# Editing a nanobody against an Alba-like domain

The starting design is a 124-residue nanobody set against a DNA/RNA-binding protein Alba-like domain-containing protein. Every structure and binding effect described here is predicted by computation, not measured.

Target sequence: MAYATAVMMHFQSGAKVLTVKARGRSISTAVDVVEVVRRRFFAGKLAIREISIGTQVLGEGSDIRNVSTIEIKVEKTG

Starting nanobody: QVQLVESGGGLVQAGGSLRLSCAASERTSGFAYLGWFRQAPGKEREFVAAIDSFDGKTDYADSVKGRFTISRDNNKNTISLQMNSLKPEDTAVYYCAASDIYVSGLREDTVDHWGQGTQVTVSS

The two are predicted to dock like this:
């Protein structure tokens, strides 16, 4: 709910586009937030324009690991 | 689970400086935002500073702009708050905070992880 409120406040400020970003296990939550906002709060007036996935290396030395990333670009259409 | 641990608090005279640090218990945690809030006695907790972990862009409360600097340390799971020109009204418990998801900024209601807090006391 709090993240959905943050998205709505972003668009209430006059913005038309927002990119939601997350890494690793937070990717699932980011998708949930976008879907809740799109389906429940904008009723088809928010388009998913781009979904980008990738990999980021976190840590250093012997504690390096690859972490998946997502960026979801949404646009207000109404 | 993920724990945030603050350090560097203490007592300092007005006009002095302190450097706070915050480290995540998991070195590879992929937080979207990290930052600091503070709570003075009898007041609500307020935003101080945040850094976007994707592009490093910083944001500050108006009351601390020009005096405080947030930065990320080399291992990327540690942030610091350099506090210069300290005033008695900066006296508070300072909390490290992190959110898992980037939306548009670090908001208190989107903080997923809080530290236990470190006391900063500025004497006149």
């Amino acid at each position: 709910m709090a993240y959905a409120t943050a998205v709505m406040m972003h668009f209430q400020s006059g913005a038309k586009v927002l990119t939601v970003k997350a890494r690793g296990r937070s990717i699932s939550t980011a998708v949930d937030v976008v879907e809740v906002v799109r389906r429940r709060f904008f009723a088809g007036k928010l388009a998913i324009r781009e979904i980008s996935i990738g990999t980021q290396v976190l840590g250093e030395g012997s504690d390096i690991r690859n972490v998946s990333t997502i960026e979801i670009k949404v646009e207000k259409t109404g | 689970q993920v724990q945030l641990v603050e350090s560097g608090g203490g007592l300092v005279q007005a006009g002095g400086s302190l450097r706070l640090s915050c480290a995540a218990s998991e070195r590879t945690s992929g937080f979207a935002y990290l930052g600091w809030f503070r709570q003075a006695p009898g007041k609500e907790r307020e935003f101080v500073a945040a850094i976007d972990s994707f592009d490093g862009k910083t944001d500050y409360a108006d009351s601390v702009k020009g005096r405080f600097t947030i930065s990320r340390d080399n291992n990327k799971n540690t942030i610091s708050l350099q506090m210069n020109s300290l005033k008695p009204e900066d006296t508070a418990v300072y909390y490290c905070a992190a959110s898992d998801i980037y939306v548009s900024g670090l908001r208190e209601d989107t903080v997923d992880h809080w530290g236990q807090g470190t006391q900063v006391t500025v004497s006149s």

Residues are numbered sequentially along each chain, without an antibody scheme. The nanobody's CDR3 lies against two target helices, one carrying Tyr3, the other Thr29 and Ala30, and pairs backbone to backbone with a target strand at Lys21. CDR2 covers that strand from Lys21 to Arg23, while CDR1 reaches the target's Arg23 and Asp63.

## Asp109 to Tyr

With tyrosine in place of Asp109 in CDR3, predicted affinity is essentially unchanged. The aspartate rests against target Ala2, whereas the ring finds no lasting partner, so that contact looks dispensable. The starting design remains the running best.

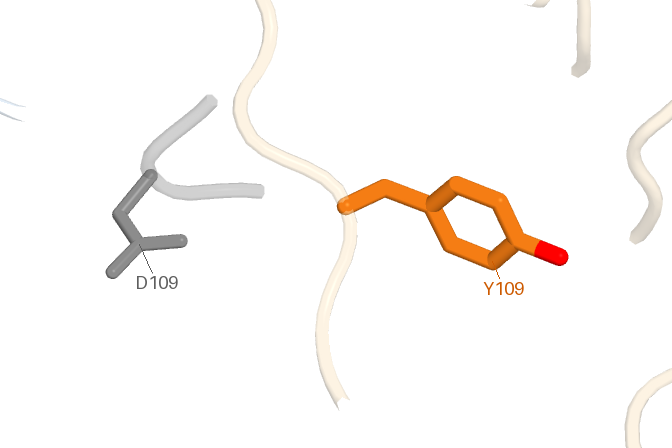
Tyrosine in place of Asp109, with the old side chain gray and the new one orange; target residues, blue in other close-ups, are too distant to appear. Dashes in these pictures mark polar contacts in a single prediction; the discussion ignores those that don't recur across predictions.

## Tyr102 to Ser, Arg107 to Ser

Serine in place of both Tyr102 and Arg107 in CDR3 leaves the ranking about level. Ser102 keeps the backbone pairing with target Lys21, which needs no aromatic ring. Ser107 lets go of target Ala6 at no evident cost. Neither edit is kept.

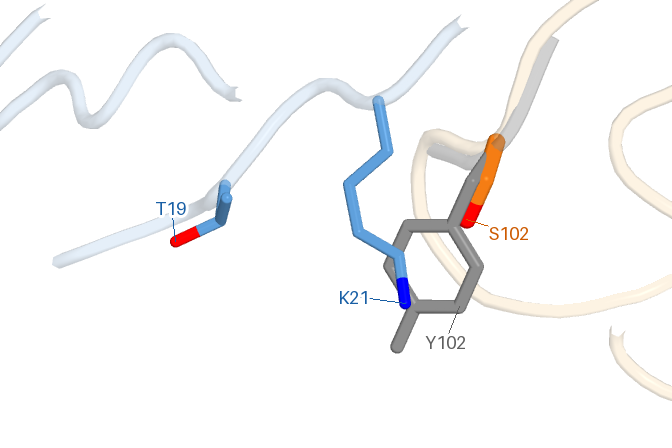
Serine in place of Tyr102, beside target Thr19 and Lys21.

## Ile101 to Leu, Tyr102 to Ser, Asp109 to Ser

Leucine in place of Ile101, with serine in place of Tyr102 and Asp109, is expected to enhance affinity. Leu101 retains contact with target Tyr3, Thr29 and Ala30, extends to Ser26 and Val33, and adds a backbone hydrogen bond to Tyr3. Ser102 stays paired with the strand, and Ser109 only grazes target Ala2.

Leucine branches farther from the backbone and may fit better between the helices, though it is not tested alone. All three edits enter the running best.

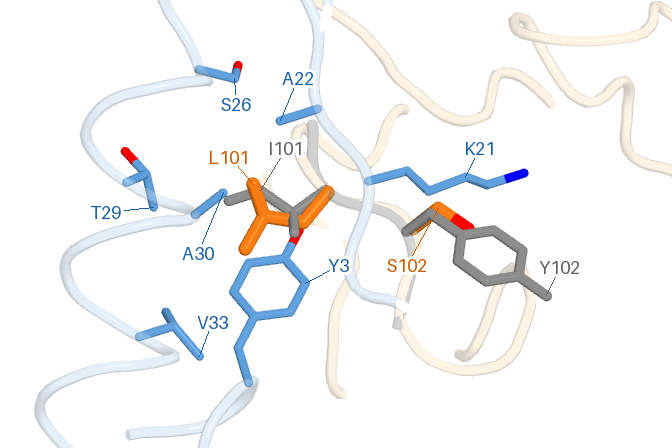
Leucine in place of Ile101 and serine in place of Tyr102, with target Tyr3, Lys21, Thr29 and Ala30.

## Gly30 to Ser

Serine in place of Gly30 in CDR1 makes little predicted difference and is dropped. Glycine's backbone hydrogen bond to target Ser26 gives way to a glancing contact with Arg65. Meanwhile the binder's Ser53 gains hydrogen bonds to target Arg23, which may compensate.

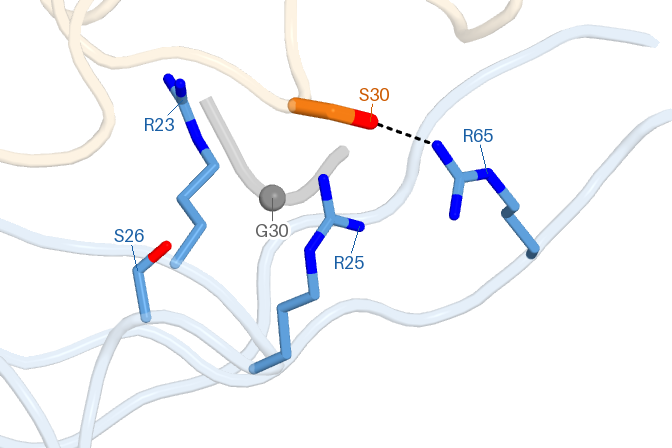
Serine in place of Gly30, near target Ser26 and Arg65.

## Arg107 to Leu

The variant with leucine in place of Arg107 ranks lower. Arginine merely brushes target Met9, and leucine does the same to Ala6. Binder Asp100 loses its salt bridge to target Arg25, but it also does so in the previous, neutral variant. The contacts leave this decline unexplained.

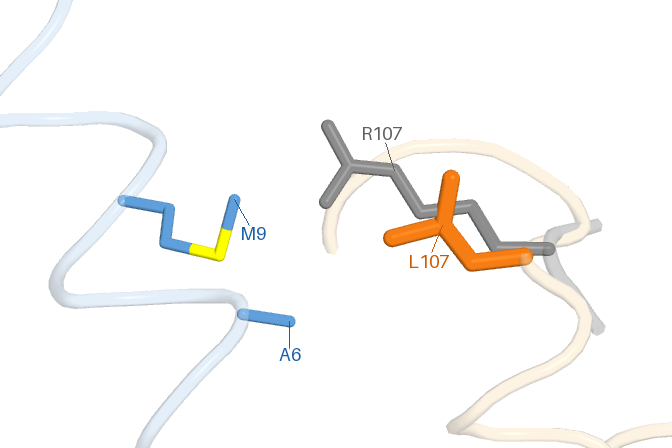
Leucine in place of Arg107, near target Ala6 and Met9.

## Asp112 to Leu, His113 to Asp

Predicted affinity is lower with leucine in place of Asp112 and aspartate in place of His113, at the end of CDR3. Leu112 still touches target Tyr3, but its side chain cannot replace aspartate's hydrogen bond, and binder Leu101 loses its own bond to that tyrosine. Asp113 gives up a faint contact with target Arg25. The looser hold on Tyr3 is a plausible cause.

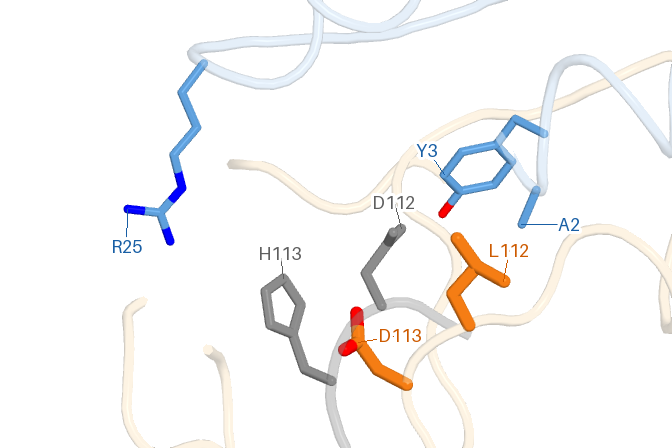
Leucine in place of Asp112 and aspartate in place of His113, with target Ala2, Tyr3 and Arg25.

## Phe54 to Arg, Leu101 to Ile

Arginine in place of Phe54 in CDR2, together with isoleucine in place of Leu101, is far less likely to bind, by the model. The phenyl ring lies across target Lys21, Ala22 and Arg23; arginine abandons them for a salt bridge with Glu71. Ile101 falls short of target Ser26 and Val33. Both edits shrink the packed surface, and one ion pair apparently cannot make up for it.

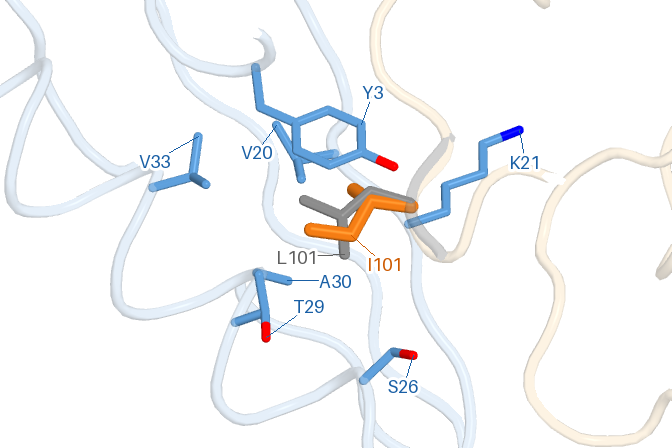
Isoleucine in place of Leu101, among target Tyr3, Ser26, Thr29, Ala30 and Val33.

## Ser29 to Asp, Ala32 to Gly

With aspartate in place of Ser29 and glycine in place of Ala32, both in CDR1, the design ranks higher. Asp29 keeps the backbone hydrogen bond to target Arg23 and shifts from Val67 to Leu58. Gly32 sheds a marginal contact with target Lys21. An acid may suit this arginine-rich patch, or glycine may let the loop settle; the pair cannot be separated. Both are carried forward.

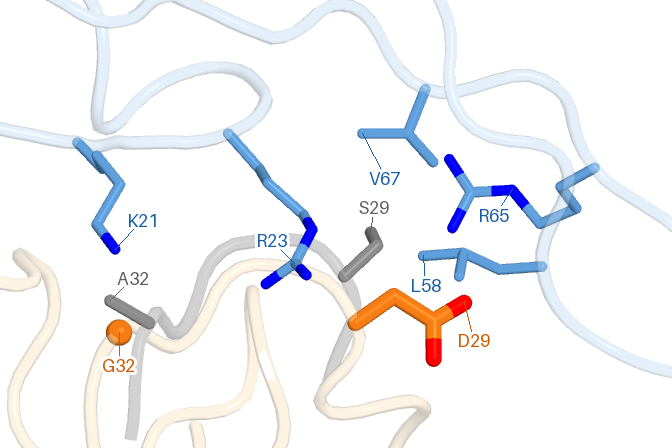
Aspartate in place of Ser29 and glycine in place of Ala32, near target Lys21, Arg23, Leu58 and Val67.

## Gly30 to Asn, Phe54 to Arg

Asparagine in place of Gly30 plus arginine in place of Phe54 is expected to reduce affinity sharply. Asn30 gains a hydrogen bond to target Arg65, but Arg54 now puts positive charge beside target Arg23, and binder Asp52 loses its salt bridge to target Lys21. Both Arg54 variants fare badly, suggesting that this basic stretch prefers the neutral ring.

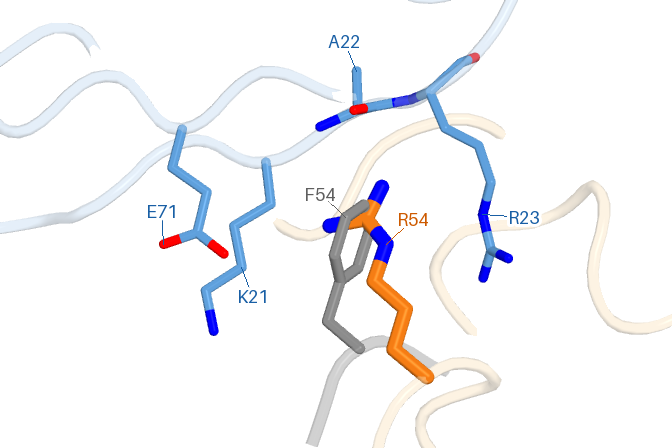
Arginine in place of Phe54, with target Lys21, Ala22, Arg23 and Glu71.

## Gly30 to Tyr, Leu101 to Trp

Tyrosine in place of Gly30 and tryptophan in place of Leu101 give a much lower predicted affinity. Tyr30 only skims target Arg23 and Arg65. Trp101 touches more of the target, adding Val20, Ala22 and Val33, yet loses the backbone hydrogen bond to Tyr3. The indole may be too bulky to let CDR3 seat properly, though the tyrosine could also contribute.

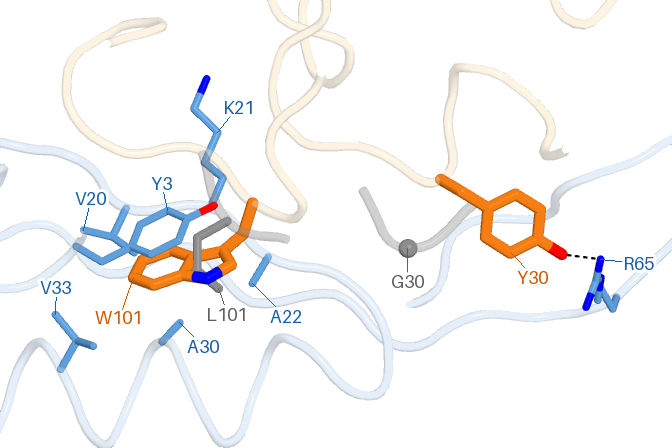
Tyrosine in place of Gly30 and tryptophan in place of Leu101, with target Tyr3, Val20, Val33 and Arg65.

## Gly30 to Asp, Asp100 to Ser, Arg107 to Tyr

A variant with aspartate in place of Gly30, serine in place of Asp100 and tyrosine in place of Arg107 ranks lower. Asp30 gains a salt bridge to target Arg25, Ser100 keeps the backbone bond to target Tyr3, and Tyr107 stays against target Ala6. The cost may lie elsewhere, since binder Ser104 loses its hydrogen bond to target His10 and binder Asp112 no longer rests against the Tyr3 ring.

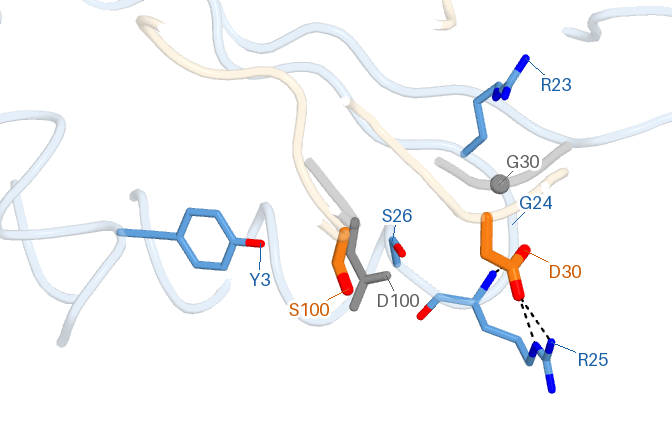
Aspartate in place of Gly30 and serine in place of Asp100, near target Tyr3, Arg25 and Ser26.

## Ser53 to Thr

Threonine in place of Ser53 in CDR2 is more likely to bind, by the model, and joins the running best. Both residues make the same hydrogen bonds to target Arg23, so the added methyl may help by steadying the loop. CDR1 also shifts, with Asp29 moving from the target's Arg23 and Leu58 to its Gly24 and Arg25.

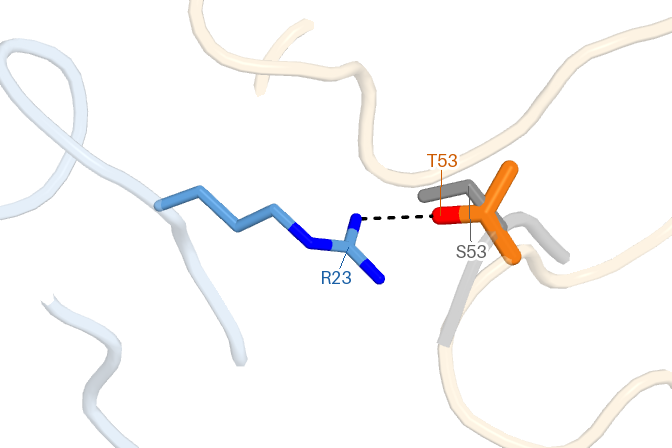
Threonine in place of Ser53, beside target Arg23.

## Asp100 to Arg, Leu101 to Ala, Ser104 to Gly

Predicted affinity falls steeply with arginine in place of Asp100, alanine in place of Leu101 and glycine in place of Ser104. The backbone bonds to target Tyr3 survive, but Ala101 cannot reach target Ser26, Thr29 or Ala30, and Gly104 loses the hydrogen bond to target His10. Backbone anchoring alone seems insufficient, and the new positive charge may add to the damage.

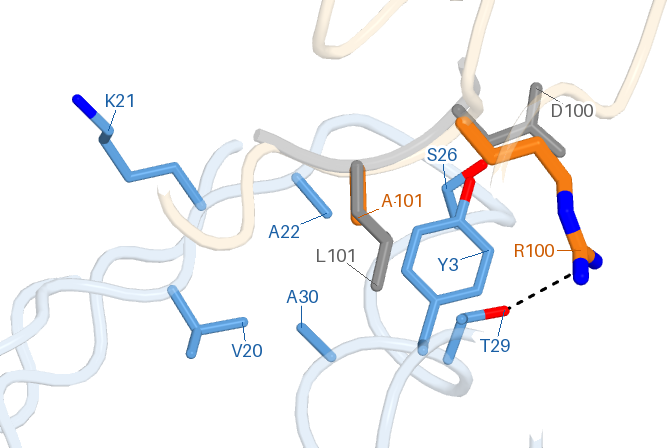
Arginine in place of Asp100 and alanine in place of Leu101, with target Tyr3, Ser26, Thr29 and Ala30.

## Asp100 to Thr

On its own, threonine in place of Asp100 is expected to reduce affinity. It keeps the backbone bond to target Tyr3 and even adds a hydrogen bond, so the contacts offer no explanation. Aspartate's charge may matter near target Arg25, its partner in some earlier poses, which would fit the serine and arginine variants too.

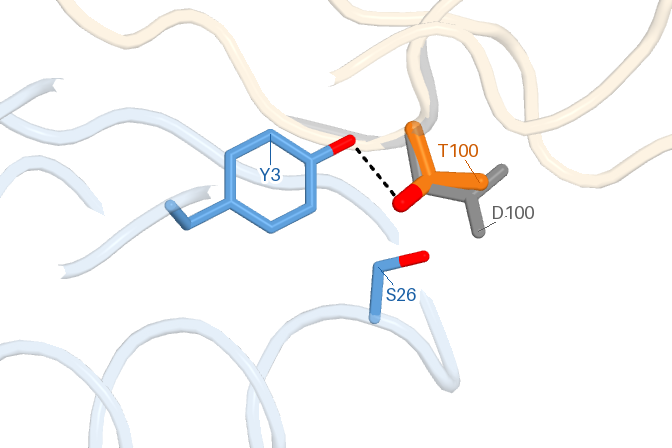
Threonine in place of Asp100, near target Tyr3 and Ser26.

## Arg27 to Val, Thr28 to Val, Phe54 to Tyr

Valine in place of both Arg27 and Thr28, with tyrosine in place of Phe54, is less likely to bind, by the model. In CDR1, Val27 forfeits the salt bridge to target Asp63, and Val28 the backbone bond to target Arg65. Tyr54 preserves the ring's contacts and adds hydrogen bonds to the target backbone, so the valines are the likelier cause, although binder Asp52 also parts from target Lys21.

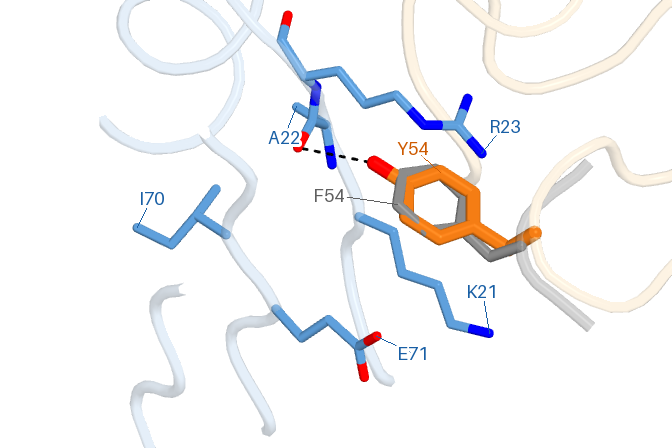
Tyrosine in place of Phe54, against target Lys21, Ala22 and Arg23.

## Asp29 to Asn

Asparagine in place of Asp29 ranks about the same and is not adopted. The salt bridge and hydrogen bond to target Arg25 dissolve into light contacts, so this charge seems to contribute little overall.

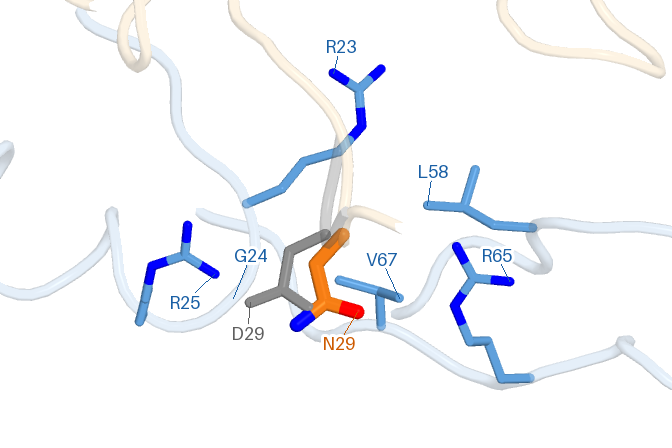
Asparagine in place of Asp29, near target Arg23, Arg25 and Arg65.

## Thr53 to Ser, Val103 to Arg, Thr110 to Ser

With serine in place of Thr53 and Thr110, and arginine in place of Val103, the variant ranks far lower. Val103 nestles against target Tyr3 and Val20, whereas the long, charged arginine makes only loose contacts on this largely nonpolar surface. Ser110 loses target Ala2 and the backbone bond to Tyr3. Ser53 still bonds to target Arg23 but undoes an earlier gain. All three may contribute.

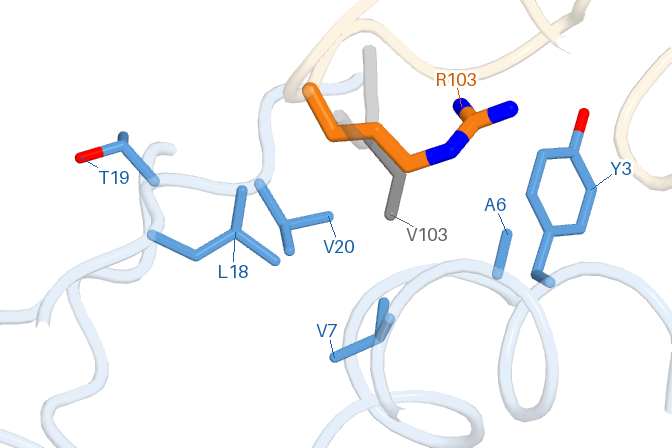
Arginine in place of Val103, among target Tyr3, Ala6, Val7 and Val20.

## What this target wants from a binder

The best design overall is the variant that introduces Thr53, which also carries Asp29, Gly32, Leu101, Ser102 and Ser109. It ranks far above the start, with a confidently predicted interface.

Final nanobody: QVQLVESGGGLVQAGGSLRLSCAASERTDGFGYLGWFRQAPGKEREFVAAIDTFDGKTDYADSVKGRFTISRDNNKNTISLQMNSLKPEDTAVYYCAASDLSVSGLRESTVDHWGQGTQVTVSS

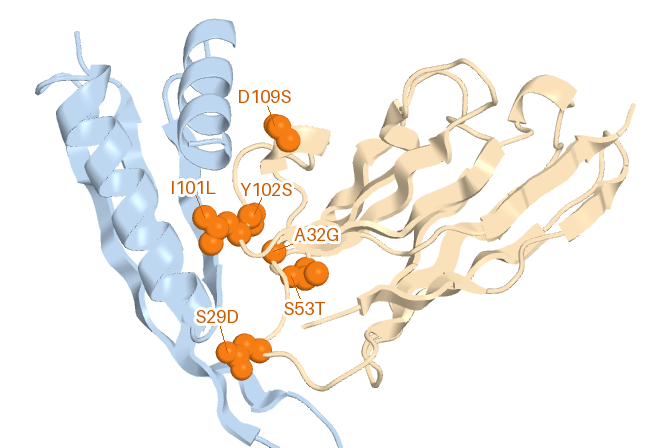
The final complex, target pale blue and binder pale orange, with side chains that differ from the start as orange spheres.

The predictions favor a CDR3 that surrounds target Tyr3, with medium-sized aliphatic side chains at binder positions 101 and 103 and hydrogen bonds from Asp100, Thr110 and Asp112. Position 102 pairs with the target strand through its backbone, so serine suffices, and position 109 appears tolerant.

Over the target's basic Lys21–Arg23 stretch, they favor an aromatic ring at binder position 54, threonine at 53, and the flanking Asp52 and Asp55, which form salt bridges with Lys21. In CDR1, they favor keeping Arg27 opposite target Asp63, with aspartate or asparagine at 29.

Judging mostly from combined edits, the things to avoid are arginine at binder positions 54, 100 or 103, a very large or very small residue at 101, and nonpolar replacements for 27, 28, 107 or 112. Extra contacts alone do not reliably raise predicted affinity.